Substitutions in a minibinder against a Nocardia barstar family protein

The target was a barstar family protein from Nocardia.

Target sequence: MASIESTSAFTADRPWIHFRGSRDIETLAAIGPNLSGLRVFSLDGAEMVDVDSVFEQYYREFEFPTYFGGNWPAFEECLTTLENLPARGYLTLIHNAERVLAQDRRDLSTFLRVLGDAGRYWSNALGLGREWGDGPVPFNTIFLSQNYTAAELSLLMELQ

Starting binder sequence: SFHFTLDEEELESFLRFLPRLGPERDLDVQVKIRPFRDENGNLMYNVTVDIPPRTEAERRRSQ

Structure prediction before any mutation:
Amino acid sequence: MASIESTSAFTADRPWIHFRGSRDIETLAAIGPNLSGLRVFSLDGAEMVDVDSVFEQYYREFEFPTYFGGNWPAFEECLTTLENLPARGYLTLIHNAERVLAQDRRDLSTFLRVLGDAGRYWSNALGLGREWGDGPVPFNTIFLSQNYTAAELSLLMELQ
Amino acid sequence: SFHFTLDEEELESFLRFLPRLGPERDLDVQVKIRPFRDENGNLMYNVTVDIPPRTEAERRRSQ
């Protein structure tokens, strides 16, 4: 059983990747845009089944620059810049997470690593100013599924 | 290794799910389950999932 107070999904502290399953979705129902200064993104894993579609959803929702090159290093660079979307922190909700990269499963470990590395990057941010503030910036991703428990989902996505 | 604290319903689901990890993915999945009672007296289960590393011979065969 997972509770919201036991997660670091709202802080800059590790871990930066979180899994929530069929038993946990109700506890996240109250999360809305700009919760306590967080910028919240909602993505659909059913529309992220291959690498190109992952990049497309992030490009659109995170407002990546038009010169985004469509590769993992460029993806990571864009996630650690977010110049046009300053916020006290970032939270990404990815629904139907068991569908993410289902057609490119070899890239799943890279996707998770990049998201974790972005979380670590933002946690070391200091003195950025503007909406970012003076200290570390939360950058977290929650993978959600209605078809699997959190334990099952984490194993499906982290075992490569 | 992976560590979970599950209630009875979650464990039942997990045990039905587990065969999809090892046999279907050619992984030697080892599972340890230890029951305990939480502060409210509810029966819970500490579950540990280990994937032992491939041996040298197994690694060479997969190349």
């Amino acid at each position: 059983m997972a509770s919201i107070e036991s997660t670091s999904a709202f802080t800059a502290d590790r871990p930066w990747i979180h899994f929530r399953g069929s038993r946990d979705i109700e506890t996240l129902a109250a999360i809305g845009p700009n919760l306590s200064g967080l910028r919240v993104f909602s993505l659909d894993g059913a529309e992220m089944v291959d690498v190109d579609s992952v990049f497309e959803q992030y490009y659109r929702e995170f407002e990546f620059p038009t010169y985004f090159g469509g590769n993992w290093p460029a993806f990571e660079e864009c996630l650690t810049t977010l110049e046009n979307l300053p916020a006290r922190g970032y939270l990404t909700l990815i629904h139907n997470a068991e569908r993410v990269l289902a057609q490119d499963r070899r890239d799943l470990s890279t996707f998770l690593r990049v998201l974790g590395d972005a979380g670590r990057y933002w946690s070391n941010a200091l003195g950025l100013g503007r909406e970012w503030g003076d200290g570390p910036v939360p950058f977290n991703t929650i993978f959600l599924s209605q078809n699997y428990t959190a334990a099952e989902l984490s194993l499906l996505m982290e075992l490569q | 290794s992976f560590h979970f604290t599950l209630d009875e319903e979650e464990l039942e689901s997990f045990l039905r799910f587990l065969p999809r990890l090892g046999p279907e993915r050619d992984l030697d999945v080892q599972v340890k389950i230890r029951p305990f009672r939480d502060e409210n007296g509810n029966l819970m289960y500490n579950v540990t999932v280990d994937i032992p590393p491939r041996t040298e011979a197994e690694r060479r065969r997969s190349q």

All structures and changes in binding described here were computed, and none was measured.

The binder mutant Phe4Leu/Leu6Met was predicted to bind far worse than the starting sequence, which remained the working design. On the binder's first strand, Phe4 had rested against target Ala151 and Leu155, while Leu6 only grazed Ala151. The mutant could not be placed reliably on the target, and the effects of the two substitutions could not be separated.

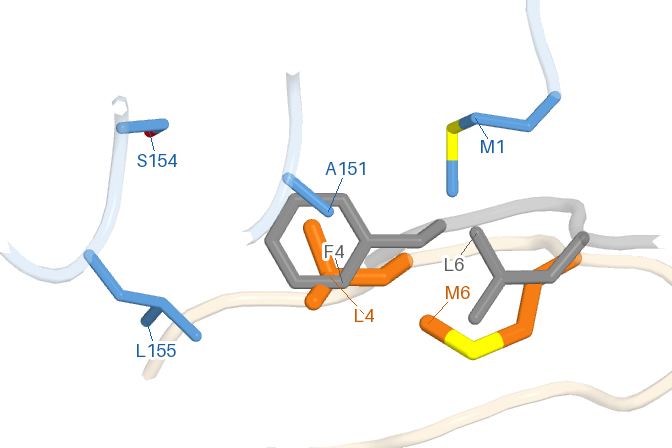
Phe4Leu/Leu6Met near target Ala151, Ser154 and Leu155, with old side chains in gray, new ones in orange and target residues in blue. Here and below, any dashes link polar atoms that lie close in one sampled model; the text counts only contacts that most of the models share.

Phe4Val, made alone, gave a much lower predicted affinity and no dependable model of the complex. Valine is hydrophobic and suits a strand, but it was probably too short to cover target Ala151 and Leu155 as the phenyl ring had.

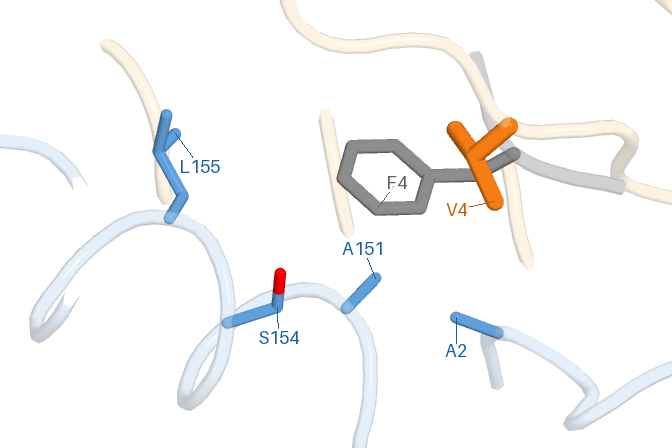
Phe4Val beside target Ala151, Ser154 and Leu155.

Asp7Glu was computed to be unfavorable. Asp7, in a binder loop, had formed a salt bridge with target Arg23, and the mutant's position on the target was uncertain. Glutamate keeps the charge but adds a methylene, so the shorter side chain may have better suited the salt bridge or the loop's shape.

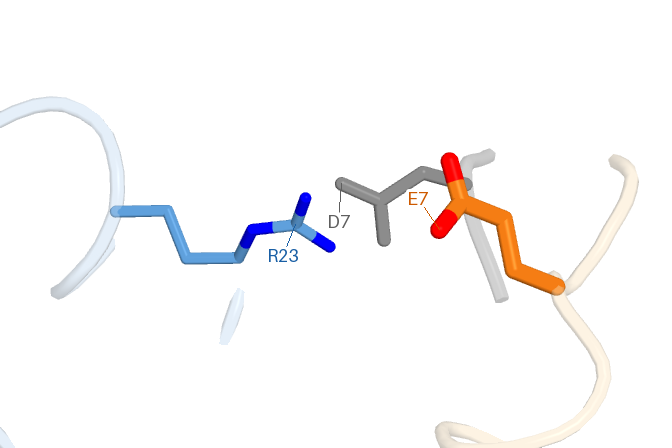
Asp7Glu with target Arg23.

With Leu21Asp, predicted affinity was lower. Leu21, on the binder's first helix, had lain against target Leu155 and Leu159. No clear binding mode emerged for the mutant, but a carboxylate would be expected to fare poorly beside leucines, which cannot replace the water it gives up.

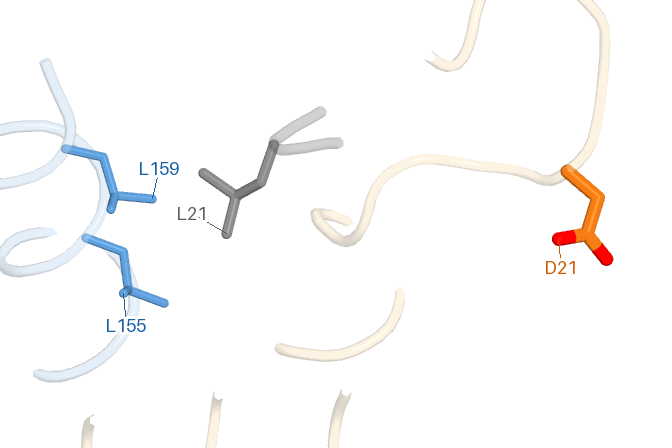
Leu21Asp overlaid on the working design's pose, with target Leu155 and Leu159.

Phe2Trp/Phe17Asn was predicted to bind worse. Binder Phe2, on the first strand, had contacted target Leu155, Glu158 and Leu159, and Phe17, on the first helix, had covered target Tyr148, Glu152, Leu155 and Leu156. The new contacts could not be established. Crowding by tryptophan, loss of nonpolar surface with asparagine, or both could have been responsible.

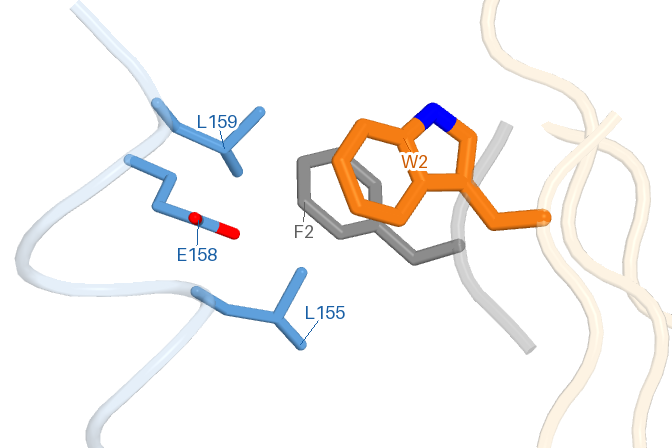
Phe2Trp superimposed on the working design's pose, with target Leu155, Glu158 and Leu159.

Leu21Pro was computed to be strongly unfavorable, and it yielded no trustworthy bound structure. Besides removing the side chain that had met target Leu155 and Leu159, it may have distorted the binder's first helix, since proline lacks the amide hydrogen needed for helical hydrogen bonding.

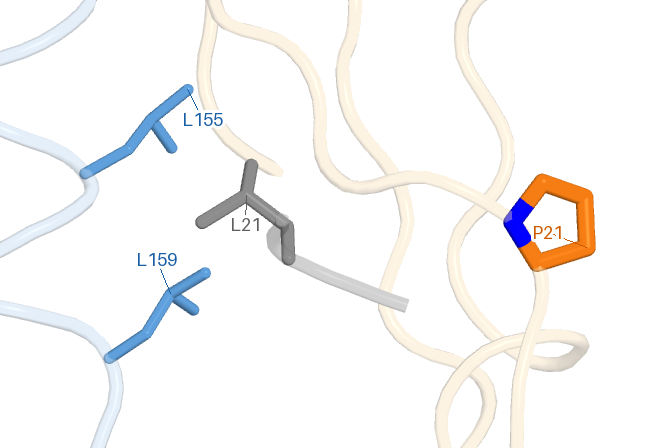
Leu21Pro laid over the working design's pose, beside target Leu155 and Leu159.

Phe14Leu/Glu58Gln was predicted to bind better and became the working design. On the binder's first helix, Leu14 kept the backbone hydrogen bond to target Glu152 but gave up the phenylalanine's contact with Leu155. Position 58, on the second helix, had no lasting contact with the target before or after. Elsewhere, binder Arg25 settled against target Leu159 and was no longer near the positive charge of target Arg105. Reduced repulsion may have helped, although neither substitution could be credited separately.

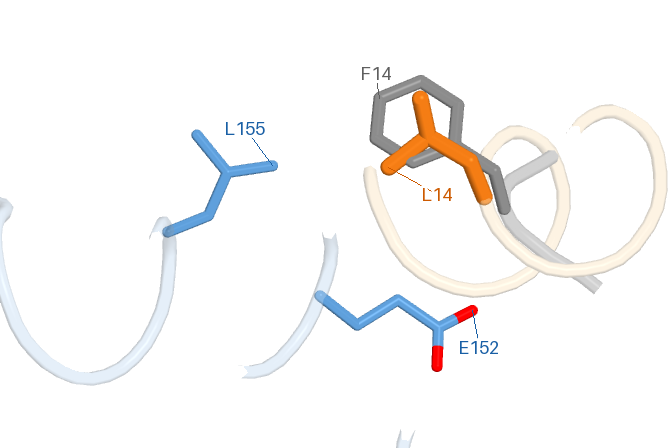
Phe14Leu with target Glu152 and Leu155.

Glu9Lys lowered predicted affinity sharply. In the working design, Glu9 on the first helix had made a salt bridge with target Arg23. The mutant's placement was unreliable, but reversing the charge plausibly turned an attraction into a repulsion.

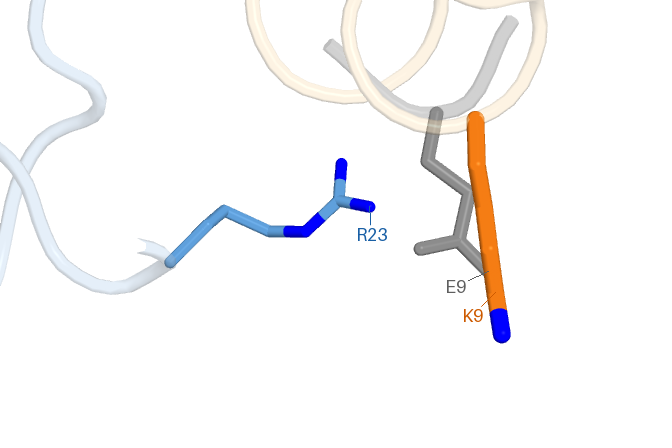
Glu9Lys overlaid on the working design's pose, with target Arg23.

For Phe2Met/His3Tyr, the computed effect was unfavorable. Binder Met2 still reached target Leu155, Glu158 and Leu159 and also touched Ser154, while its strand neighbor at position 3 made no consistent contact as either residue. Binder Arg25 no longer rested on target Leu159. A flexible methionine may have filled the site less well than a flat ring, though an effect of Tyr3 could not be excluded.

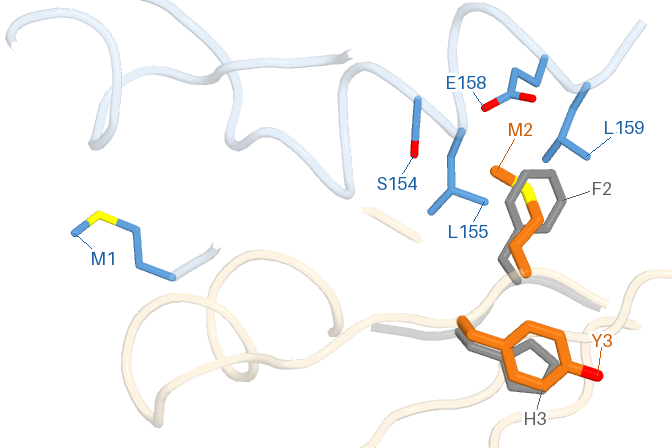
Phe2Met/His3Tyr near target Ser154, Leu155, Glu158 and Leu159.

The Phe17Val mutant was predicted to bind much worse. The binder's ring had spanned target Tyr148, Glu152 and Leu155, and without it no well-defined complex was obtained. Valine probably left much of that surface uncovered, and its branched side chain is also less suited to a helix.

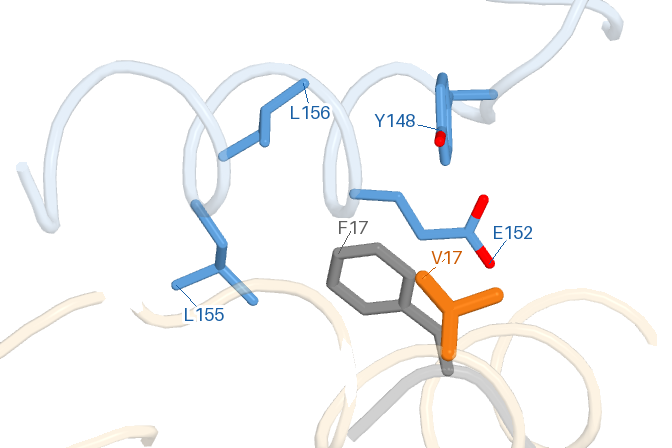
Phe17Val among target Tyr148, Glu152, Leu155 and Leu156.

Ser13Met/Arg54Leu had a far lower predicted affinity. Ser13, on the binder's first helix, had hydrogen-bonded to target Glu152, and Arg54, in a binder loop, to the backbone of target Gln160. Neither new side chain can donate such a bond. That may explain the result, but the mutant's binding geometry was unresolved and either substitution could have dominated.

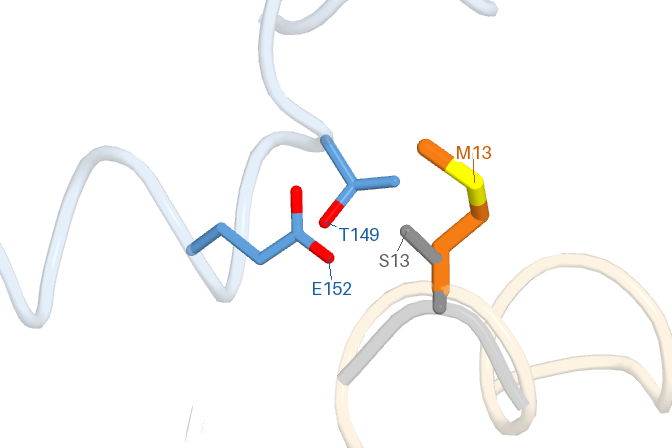
Ser13Met superimposed on the working design's pose, with target Thr149 and Glu152.

Phe2Gln was predicted to bind worse. Binder Gln2 gained a hydrogen bond to target Ser154 and stayed against Leu155, but lost Glu158 and Leu159. Binder Val49 picked up contact with target Leu155, while binder Arg25 ceased to lie against target Leu159. As with methionine, reaching Ser154 apparently did not make up for the missing aromatic ring.

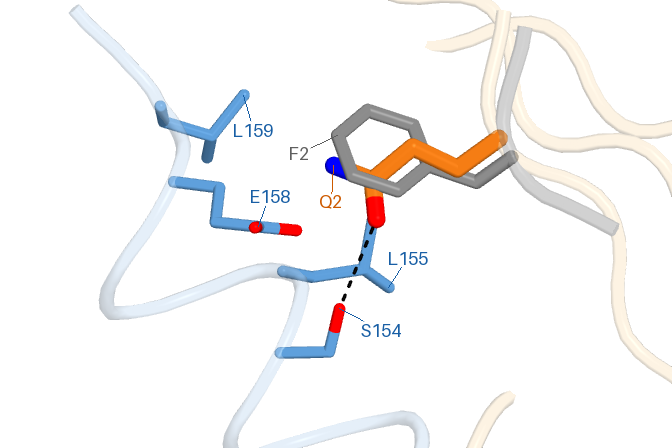
Phe2Gln with target Ser154, Leu155, Glu158 and Leu159.

Pro23Ala gave a much higher predicted affinity and was carried into the working design. This position on the binder's first helix had no persistent target contact as either residue. Nearby, binder Arg25 gained a hydrogen bond to the backbone of target Leu156 and lost its packing against Leu159. Removing proline may have made the helix more regular and positioned Arg25 better. The salt bridge from binder Glu9 to target Arg23 also disappeared, suggesting that Glu9Lys had suffered from more than the loss of that bridge.

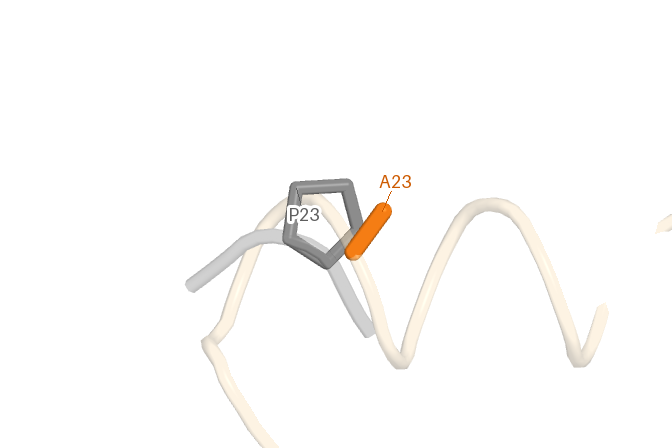
Pro23Ala in the binder, with no target residue near enough to be drawn.

Ile51Glu left predicted affinity essentially unchanged and was not kept. This binder loop residue touched target Leu159 both before and after, so the contact did not seem to require a large hydrophobic side chain.

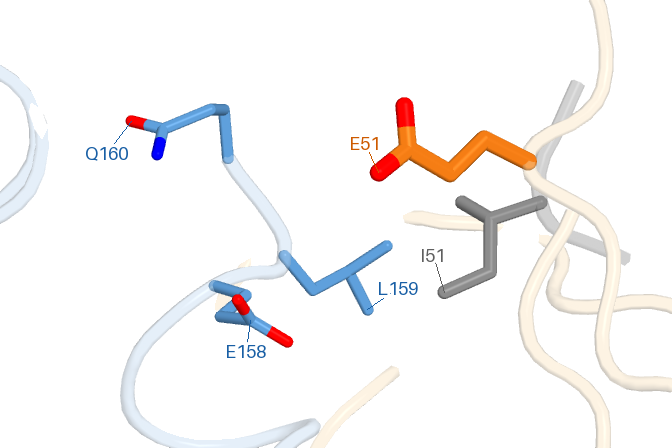
Ile51Glu near target Glu158, Leu159 and Gln160.

Ile51Ala was computed to be favorable and joined the working design. Alanine still met target Leu159, as isoleucine and glutamate had, so the contacts did not explain the gain. A small side chain may simply have fitted the loop more easily than either larger one.

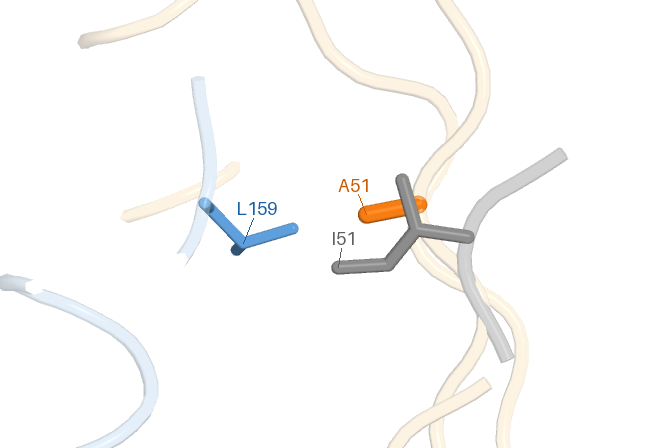
Ile51Ala beside target Leu159.

Phe17Arg was predicted to bind far worse and was not adopted. Binder Arg17 stayed against target Tyr148 and Glu152, adding a salt bridge with Glu152 and a hydrogen bond to the backbone of Asn147, but it lost Leu155 and Leu156. Together with the valine result, this suggested that broad nonpolar coverage mattered more here than new polar bonds.

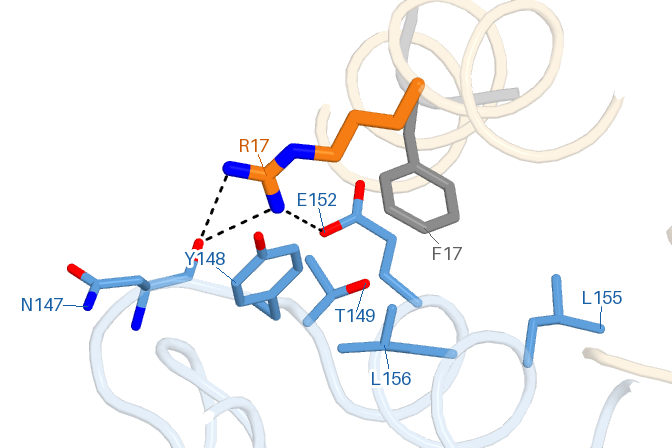
Phe17Arg among target Asn147, Tyr148, Glu152, Leu155 and Leu156.

The best design overall carried Phe14Leu/Pro23Ala/Ile51Ala/Glu58Gln and was predicted to bind far better than the starting binder, with a confidently modelled interface.

Final binder sequence: SFHFTLDEEELESLLRFLPRLGAERDLDVQVKIRPFRDENGNLMYNVTVDAPPRTEAQRRRSQ

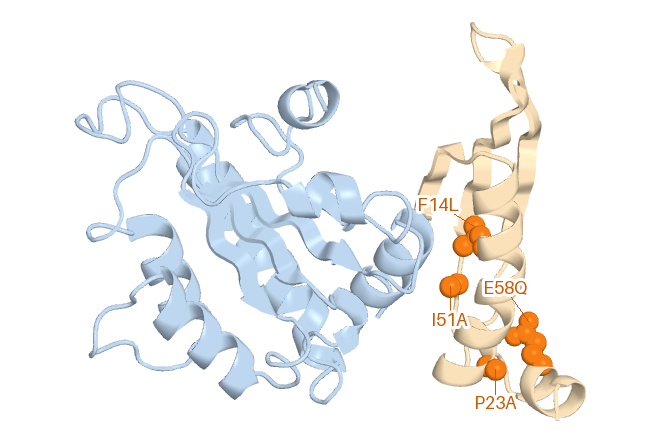
The whole final complex, with the target in pale blue, the binder in pale orange and side chains that differ from the start as orange spheres.

The predictions favored a binder that covered the target's helical surface at Ala151, Leu155 and Leu156, along with the flanking Tyr148 and Leu159. Binder Phe2, Phe4, Phe17 and Leu21 carried this largely nonpolar interface, supported by Val49 and by position 51, where alanine did best. Around it, the favored design had acidic Asp7 and Glu10 paired with target Arg23, Ser13 and the Leu14 backbone hydrogen-bonded to target Glu152, and Arg25 bonded to the backbone of target Leu156 and Leu159, despite again lying near target Arg105.

The predictions also favored keeping proline out of binder positions 21 and 23 in the first helix. They went against smaller or polar replacements for the phenylalanines at positions 2, 4 and 17, even where new hydrogen bonds formed, and against aspartate at 21, a longer acid at 7 and a positive charge at 9, near target Arg23.